The binder covers a surface of the target built from helices and the loops beside them, where a patch of phenylalanine and leucine side chains is bordered by charged and polar groups. The target is a DUF4375 domain-containing protein from a Gammaproteobacteria bacterium, and the binder is an 85-residue helical minibinder. All structures and binding effects described here come from computation, not from experiment.

Target sequence: MCAGGAFPATVGGRSKSSLAGKETPVDAALARALVEALQAEVNNGGFEQFFFNSAGDRTRETIEALSAIGAPHTASIVGRAAAKFPGGLPPEDRFARQRLLLDRVSPDSDAFSEEDAAFLEHREDLEALVSKYAG

Starting binder sequence: MKEEKFEELLEEFKELVEEVLERQKEEGEDAVTPEDEEELIELLKEMLEVSDGNEEELFDILEKISKGNFPLYKKLKKVYREYRA

The two are predicted to dock like this:
């Protein structure tokens, strides 16, 4: 079961500066929110739904969160789906991303068939991984 | 003129979407009828006829539809694309 929690309004709040030359650990609450949003969208309408909606605003951060919690297979799936956008990553601006998705990336709603199928195999137990990461 | 008409149609579209999604929450996806879908399609076509491309609010509504009824979203997306193609 995907977590049914609401998508927090502040999930995308700006982080304070990272230390130079060092990866900043992903905040546990942020990781949980990003991963739960990903699951909710993809389980319901695939990556097309994920990218069409607000969860897709933070695709880069979502991939980082998946890696941080120990879900590299899922991170790879999201990365492959994201790479279908021009420039290799979906625009963070939602309206721009929505237009690209409809006009160029998935005009026939079939661009993500392989990634949807791979994600829905649930090879990695994301709920367990998030819980372990959050402590 | 055209902006006012678009806004009127957008409000009608939004209200029908809210009704349809609320009925669906209470009665299941079968509560969304072909008649509801056709009315939404017609409102969308009318909006697109008068649209000047300022469609962010329309896309906000399409976002709600995608979360609540993804198959309906895909039908409306197809209409949008066919009209703009």
């Amino acid at each position: 079961m995907c977590a049914g929690g609401a998508f927090p309004a502040t999930v995308g709040g700006r982080s304070k500066s990272s230390l130079a030359g060092k990866e900043t650990p992903v905040d546990a609450a942020l990781a949980r929110a990003l991963v739960e949003a990903l699951q909710a969208e993809v389980n319901n309408g695939g990556f097309e739904q994920f990218f069409f909606n607000s969860a897709g605003d933070r695709t880069r951060e979502t991939i980082e969160a998946l890696s941080a919690i120990g879900a590299p297979h899922t991170a790879s799936i999201v990365g492959r789906a994201a790479a279908k956008f021009p420039g290799g990553l979906p625009p963070e601006d939602r309206f721009a991303r929505q237009r690209l998705l409809l006009d160029r990336v998935s005009p026939d709603s079939d661009a993500f068939s392989e990634e949807d199928a791979a994600f829905l195999e649930h090879r990695e137990d994301l709920e367990a991984l998030v819980s372990k990461y959050a402590g | 003129m055209k902006e006012e008409k678009f806004e009127e149609l957008l409000e009608e579209f939004k209200e029908l979407v809210e009704e349809v999604l609320e009925r669906q929450k209470e009665e299941g996806e079968d509560a969304v009828t072909p008649e509801d879908e056709e009315e939404l399609i017609e409102l969308l076509k009318e909006m697109l006829e008068v649209s000047d491309g300022n469609e962010e609010e329309l896309f906000d509504i399409l976002e709600k539809i995608s979360k609540g009824n993804f198959p309906l979203y895909k039908k409306l997306k197809k209409v949008y694309r066919e009209y703009r193609a």

The binder meets the target through helices 3 and 4. On helix 3, its Phe59 lies among the target's Phe52, Phe95, Gln98, Arg99 and Leu102, while its Glu63 and Lys67 form salt bridges with the target's Arg94 and Glu41, respectively. On helix 4, its Phe70, Tyr73 and Lys77 gather around the target's Glu48. Each round makes replacements in the binder and compares the result with the baseline, the best design so far.

## Round 1: positions 59 and 70

Phe59→Ile/Phe70→Thr is predicted to bind more weakly than the starting design, which remains the baseline. Ile59 gives up the ring's contacts and rests against the target's Arg94 instead. Phe70 had covered the target's Gly45, Glu48 and Gln49, whereas the small, polar Thr70 hydrogen-bonds to Asn44. The binder shifts, and its Glu63 comes close to the like-charged Glu41 of the target. New polar contacts, including a salt bridge from binder Asp60 to target Arg94, apparently cannot make up for the loss of two broad rings.

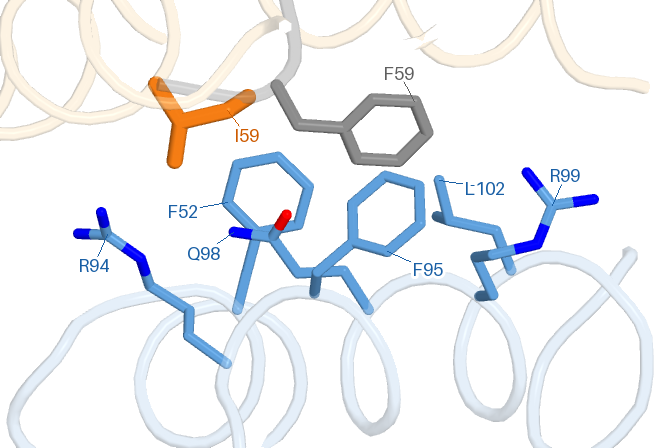
Phe59→Ile, with the old side chain in gray, the new one in orange, and target residues including Phe52, Arg94 and Phe95 in blue. The close-ups each come from a single predicted structure, whose polar contacts are dashed; the text follows the consensus of the predictions, so the two can differ.

## Round 2: positions 56 and 84

Glu56→Gln/Arg84→Lys is predicted to be neutral and is not kept. Gln56 leans on the target's Phe95 just as the glutamate did, suggesting that this contact does not need a charge. At position 84, on helix 4, neither side chain holds a steady contact with the target at this stage.

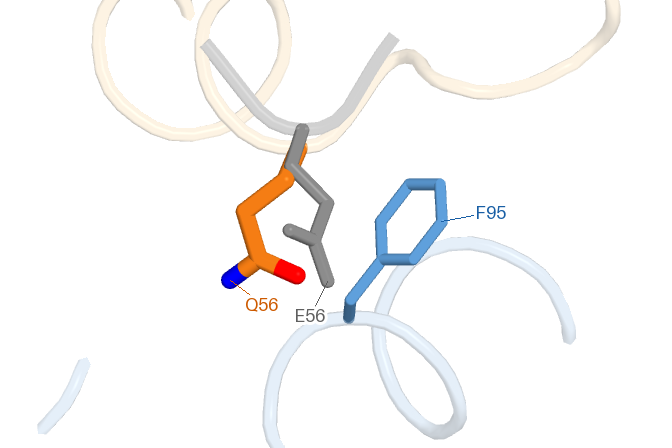
Glu56→Gln beside the target's Phe95.

## Round 3: positions 71 and 81

Pro71→Glu/Arg81→Val is expected to be a stronger binder and becomes the baseline. Arg81, on helix 4, had hydrogen-bonded to the backbone of the target's Leu102 and touched Pro107. Val81 packs against both, a plausible fit for a compact hydrocarbon side chain between nonpolar neighbors. The binder's Lys77 also gains packing against target Glu48, while its Lys67 loses a backbone hydrogen bond to target Asn44. Position 71 has no lasting target contact in either form, but it could influence helix 4, so the gain belongs to the pair.

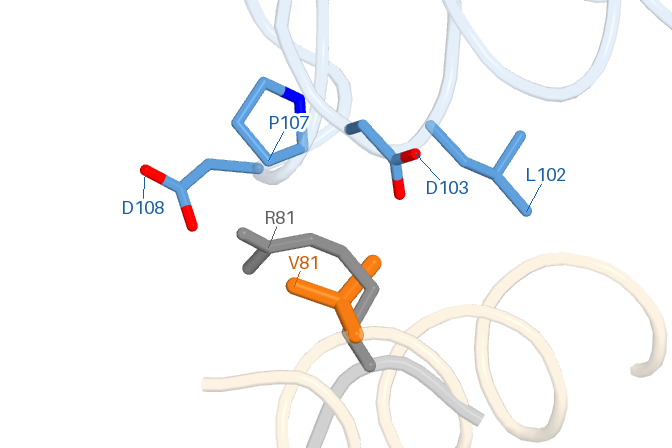
Arg81→Val with the target's Leu102, Asp103, Pro107 and Asp108.

## Round 4: positions 59 and 62

Phe59→His/Leu62→Phe is predicted to diminish binding sharply and is discarded. In the baseline, both of these helix 3 residues touch the target's Phe52. The variant cannot be placed reliably on the target, so its contacts are unknown. Histidine may be too polar for the site Phe59 occupies, or a ring at 62 may crowd the interface.

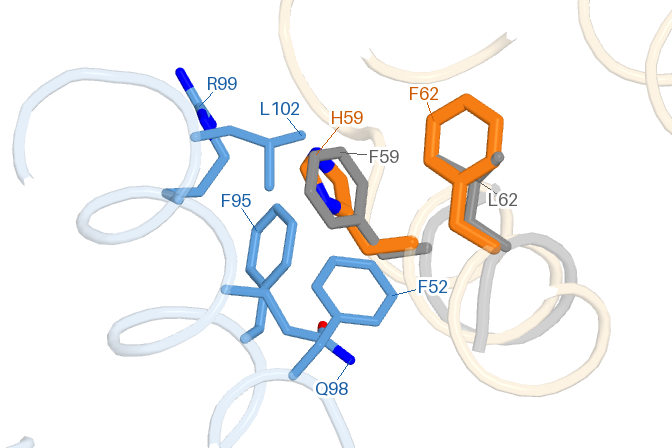
Phe59→His/Leu62→Phe laid onto the baseline's pose, with the target's Phe52, Phe95, Gln98, Arg99 and Leu102.

## Round 5: positions 51 and 62

Ser51→Ala/Leu62→Met is predicted to bind more tightly, and both replacements are carried forward. Position 51 lies in a loop and does not engage the target. Met62 keeps the leucine's contact with the target's Phe52, and its flexible, sulfur-containing chain may adapt better to that ring. Nearby, binder Glu63 trades a hydrogen bond to the backbone of target Ser54 for one to Gln98. Binder Ser66 gains a backbone hydrogen bond to target Asn44, and binder Tyr80 loses a hydrogen bond to target Arg99. Neither replacement is tested alone.

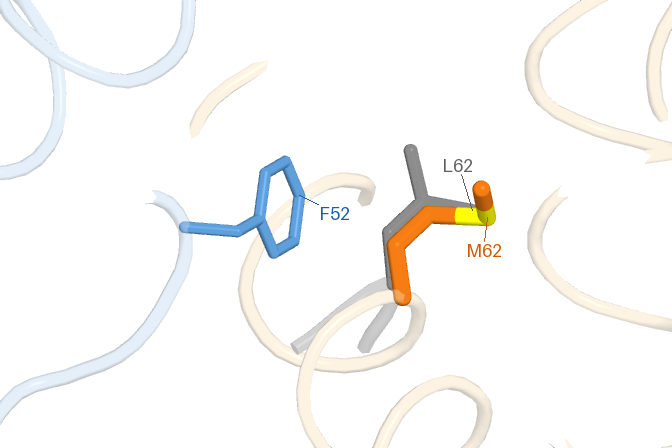
Leu62→Met beside the target's Phe52.

## Round 6: positions 60 and 61

Asp60→Glu/Ile61→Val is predicted to be beneficial and gives the next baseline. Both positions are on helix 3, yet neither makes steady contact with the target before or after. The only interface change is that binder Lys77 stops packing against target Pro107, so the contacts do not explain the gain. Glutamate generally favors helices more than aspartate does, which might help.

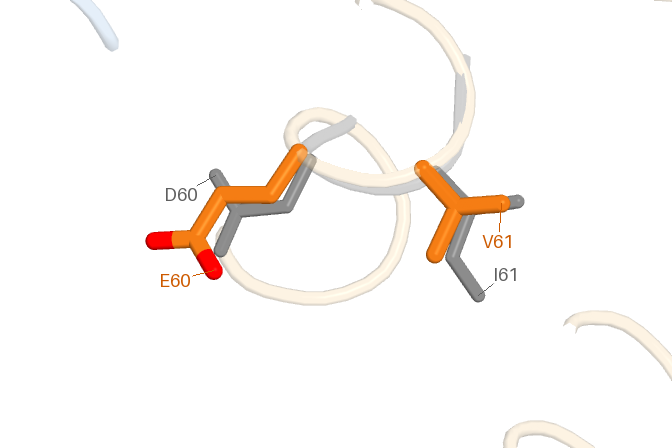
Asp60→Glu/Ile61→Val, with no target residue close enough to be drawn.

## Round 7: positions 34 and 74

Pro34→Glu/Lys74→Leu leaves predicted binding about the same, so the baseline stands. Position 34, on helix 2, stays clear of the target. Lys74, on helix 4, rests against the target's Ser109, which Leu74 only grazes. Binder Lys77 meanwhile exchanges its hydrogen bond to the backbone of target Pro107 for packing against that residue. The contact made by position 74 seems to matter little.

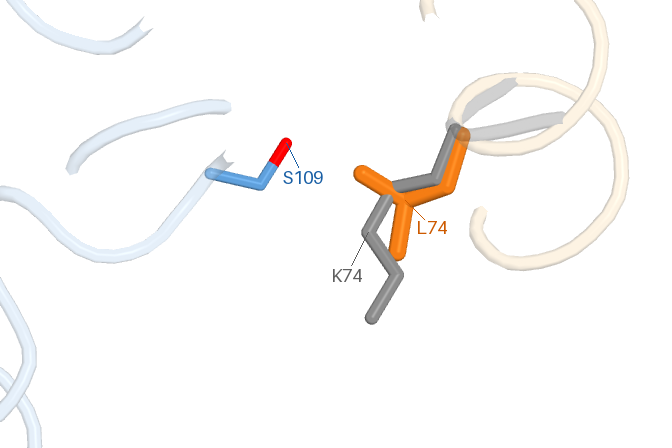
Lys74→Leu near the target's Ser109.

## Round 8: positions 68 and 74

Gly68→Leu/Lys74→Leu is also predicted to be neutral and is set aside. Leu74 again all but loses touch with the target's Ser109, and binder Lys77 makes the same exchange. Leu68, on helix 3, finds no steady partner on the target, so its added hydrophobic bulk contributes no new interface.

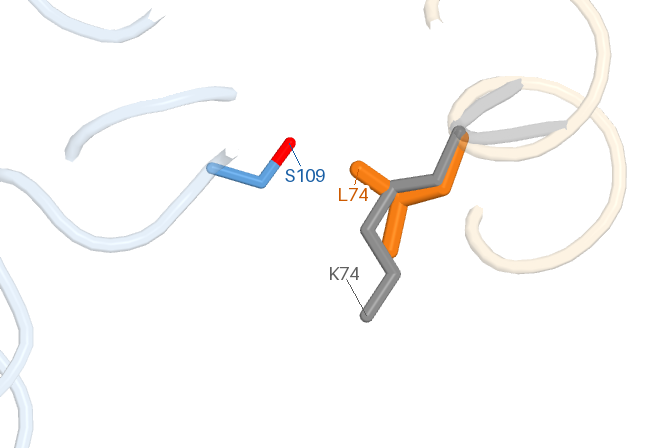
Lys74→Leu, from the variant that also carries Gly68→Leu, near the target's Ser109.

## Round 9: positions 67 and 77

Lys67→Arg/Lys77→Glu is expected to be a much weaker binder and is rejected. Arg67 keeps the salt bridge to the target's Glu41, losing a backbone hydrogen bond to Asn44 but adding a hydrogen bond to Ser54. Lys77 had formed a salt bridge with the target's Glu48 and hydrogen-bonded to the backbone of Ser106 and Pro107. Glu77 loses these interactions and puts a negative charge beside Glu48, although it still reaches Leu102 and Ser109.

The binder's Phe70 and Tyr73 lose their contacts with target Glu48 as well. Charge reversal is the likelier cause of the predicted drop, since repulsion at this spot could unsettle several binder residues at once.

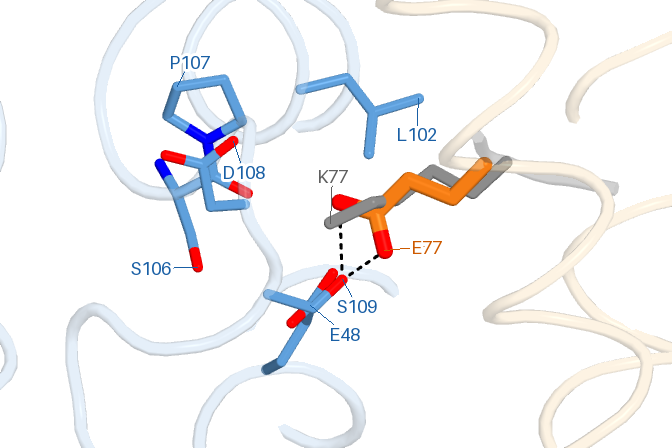
Lys77→Glu with the target's Glu48, Leu102 and the loop from Ser106 to Ser109.

## Round 10: positions 46 and 52

No appreciable change in binding is predicted for Glu46→Gln/Asp52→Glu, and it is not adopted. These binder positions, on helix 2 and in the following loop, have no steady target contact in either design. Removing one charge and lengthening an acidic side chain there leaves the interface as it was.

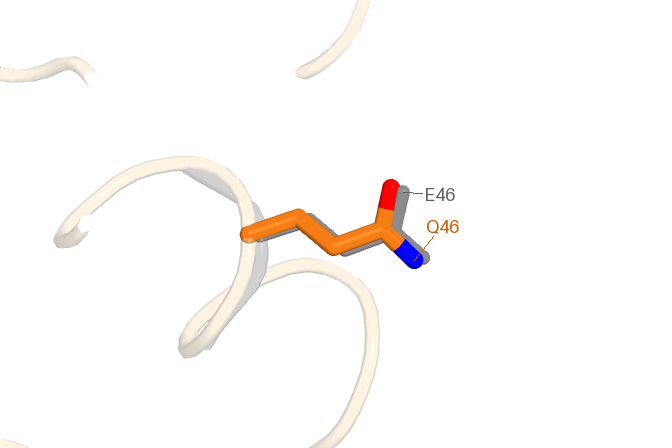
Glu46→Gln, with no target residue near enough to appear.

## Round 11: positions 45 and 84

Lys45→Arg/Arg84→Lys is predicted to bind about as well as the baseline, which is retained. Position 45, on helix 2, does not engage the target. In the current baseline, Arg84 forms a salt bridge with the target's Asp103, and the shorter lysine does not maintain it. Binder Lys77 also loses its hydrogen bond to the backbone of target Pro107. The salt bridge may be worth little because it lies at the edge of the interface, where water competes for both charges.

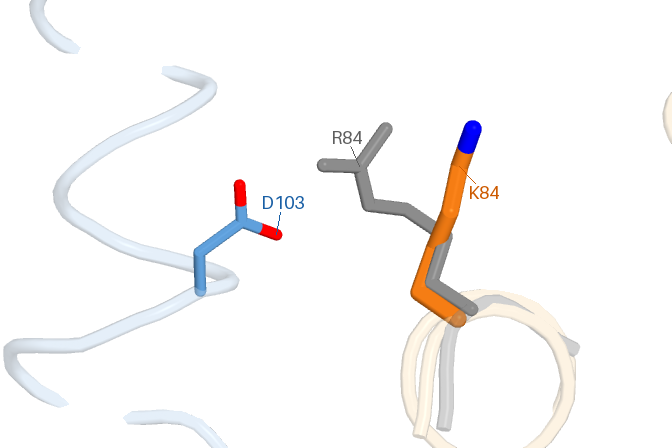
Arg84→Lys near the target's Asp103.

## Round 12: positions 59 and 74

Phe59→Leu/Lys74→Arg is predicted to be deleterious and is dropped. Leu59 still touches the target's Phe52, Phe95 and Gln98, but no longer reaches Arg99 or Leu102. Arg74 scarcely meets target Ser109, and binder Lys77 shifts as it did in rounds 7 and 8. Because those same changes had little predicted effect with Leu74, position 59 is the more probable cause. Leucine is hydrophobic, but it seems too small to span this site.

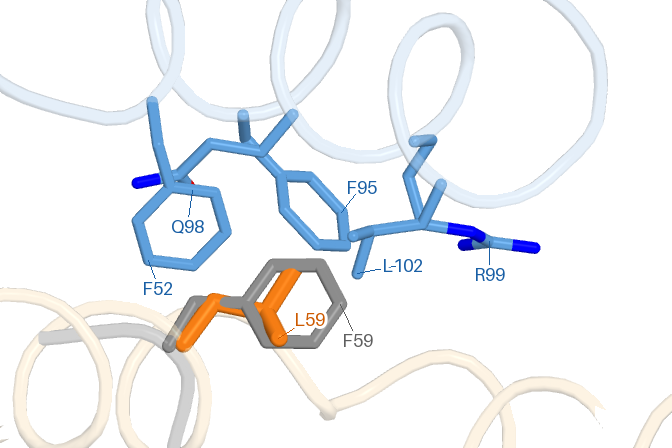
Phe59→Leu among the target's Phe52, Phe95, Gln98, Arg99 and Leu102.

## Round 13: positions 74 and 84

With Lys74→Leu/Arg84→Lys, predicted binding is essentially unchanged, and so is the baseline. Leu74 only brushes the target's Ser109, and Lys84 makes a marginal contact with Asp103 in place of the salt bridge. Binder Lys77 again packs against target Pro107 instead of hydrogen-bonding to it. Even together, the contacts of positions 74 and 84 appear dispensable.

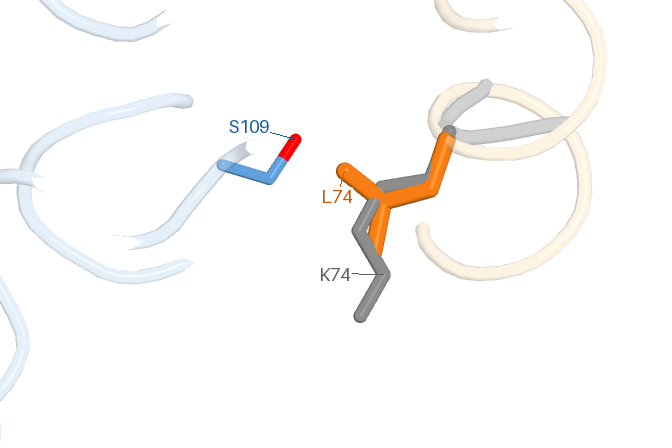
Lys74→Leu, from the variant that also carries Arg84→Lys, near the target's Ser109.

## Round 14: positions 30 and 84

Asp30→Glu/Arg84→Lys is predicted neither to boost nor to diminish binding, and is not carried forward. Position 30 sits in a loop with no target partner. Lys84 once more gives up the salt bridge to the target's Asp103, supporting the inference that this ion pair adds little.

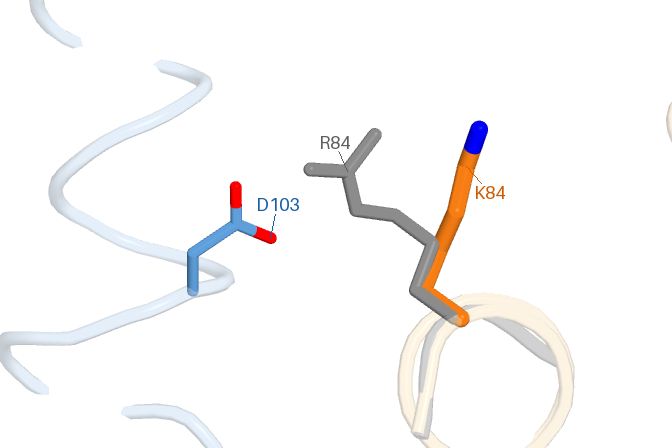
Arg84→Lys, from the variant that also carries Asp30→Glu, near the target's Asp103.

## Round 15: positions 59 and 80

Phe59→Asp/Tyr80→Lys is predicted to bind far more weakly, and the baseline is kept. Phe59 on helix 3 and Tyr80 on helix 4 both lie against the target's Leu102 in the baseline, and both become charged. No dependable arrangement of the complex emerges. Burying a short carboxylate among the target's nonpolar side chains would be costly, though the loss of the tyrosine may contribute too.

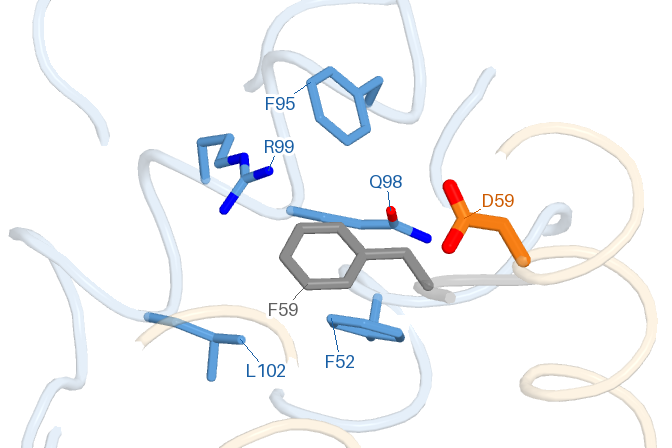
Phe59→Asp with the target's Phe52, Phe95, Gln98, Arg99 and Leu102.

## Round 16: positions 16 and 23

Leu16→Lys/Arg23→Lys has a neutral predicted effect and is not retained. Both positions belong to helix 1 and make no steady target contact with either side chain. Even exchanging a hydrophobic residue for a charged one here leaves the modelled interface undisturbed.

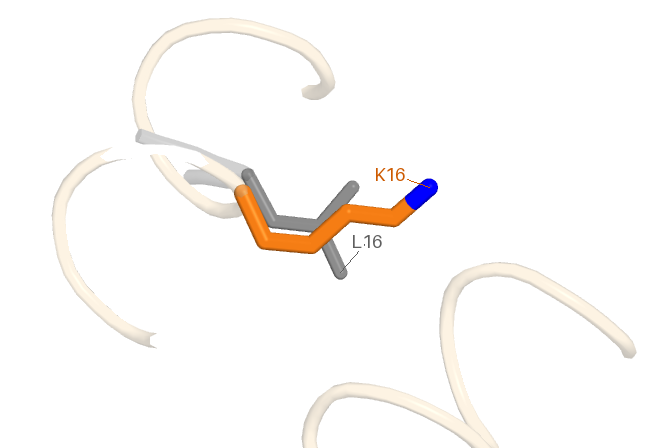
Leu16→Lys, with no target residue within drawing range.

## Round 17: positions 66 and 70

Ser66→Asn/Phe70→Lys is predicted to diminish binding, so the baseline holds. Asn66, on helix 3, keeps the hydrogen bond to the target's Asn53 and touches Gln49, but loses the backbone hydrogen bond to Asn44. Lys70 hydrogen-bonds to the backbone of target Asn44 and abandons the surface of Gly45, Glu48 and Gln49. Binder Lys67 and Lys74 also lose packing contacts.

A glycine leaves room on a helix for a flat ring to lie close. As in round 1, a hydrogen bond seems a poor substitute for that fit, although neither round changes position 70 alone.

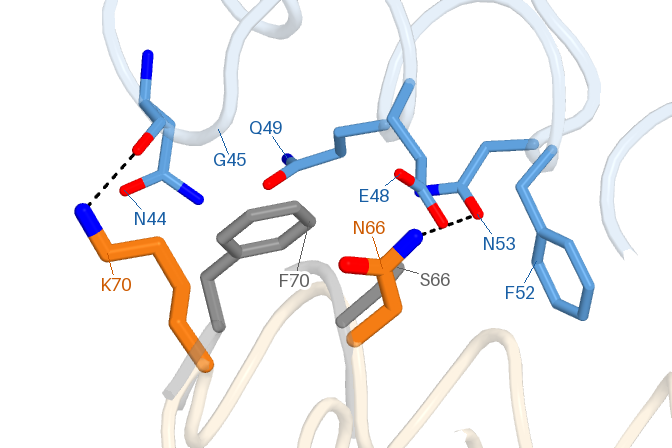
Ser66→Asn/Phe70→Lys with the target's Asn44, Gly45, Glu48, Gln49, Phe52 and Asn53.

## The resulting design

The best design is the baseline set in round 6, carrying Ser51→Ala/Asp60→Glu/Ile61→Val/Leu62→Met/Pro71→Glu/Arg81→Val. It is predicted to bind much more tightly than the starting design, and its interface is modelled with confidence.

Final binder sequence: MKEEKFEELLEEFKELVEEVLERQKEEGEDAVTPEDEEELIELLKEMLEVADGNEEELFEVMEKISKGNFELYKKLKKVYVEYRA

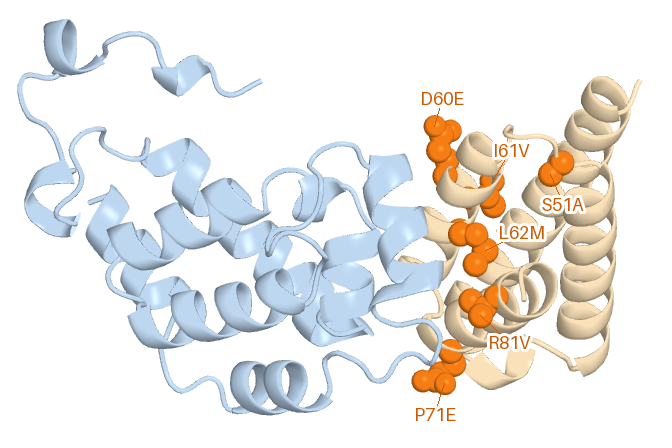
The final complex, with the target in pale blue, the binder in pale orange, and side chains that differ from the start as orange spheres.

## What the target wants from a binder

The predictions favor a large, nonpolar aromatic side chain at binder position 59, spanning the target's Phe52, Phe95 and Leu102, and another at 70, lying over the target's Gly45. They favor a positive charge at 77, where lysine pairs with the target's Glu48 and reaches the loop from Ser106 to Ser109. Methionine at 62, against target Phe52, and valine at 81, against target Leu102 and Pro107, accompany predicted gains, each as part of a pair.

Around these residues, the best design keeps its Glu63 and Lys67 opposite complementary target charges, Ser66 bonded to target Asn44 and Asn53, Tyr73 on target Glu48 and Phe52, and Tyr80 on target Leu102. Their individual contributions remain untested. Binder positions 56, 74 and 84 appear tolerant of the replacements tried.

The predictions argue against smaller or more polar side chains at binder positions 59 and 70, and against a negative charge facing the target's Glu48. Since every variant changes two residues, these preferences are inferences, best supported where several rounds agree, as they do for the binder's Phe59.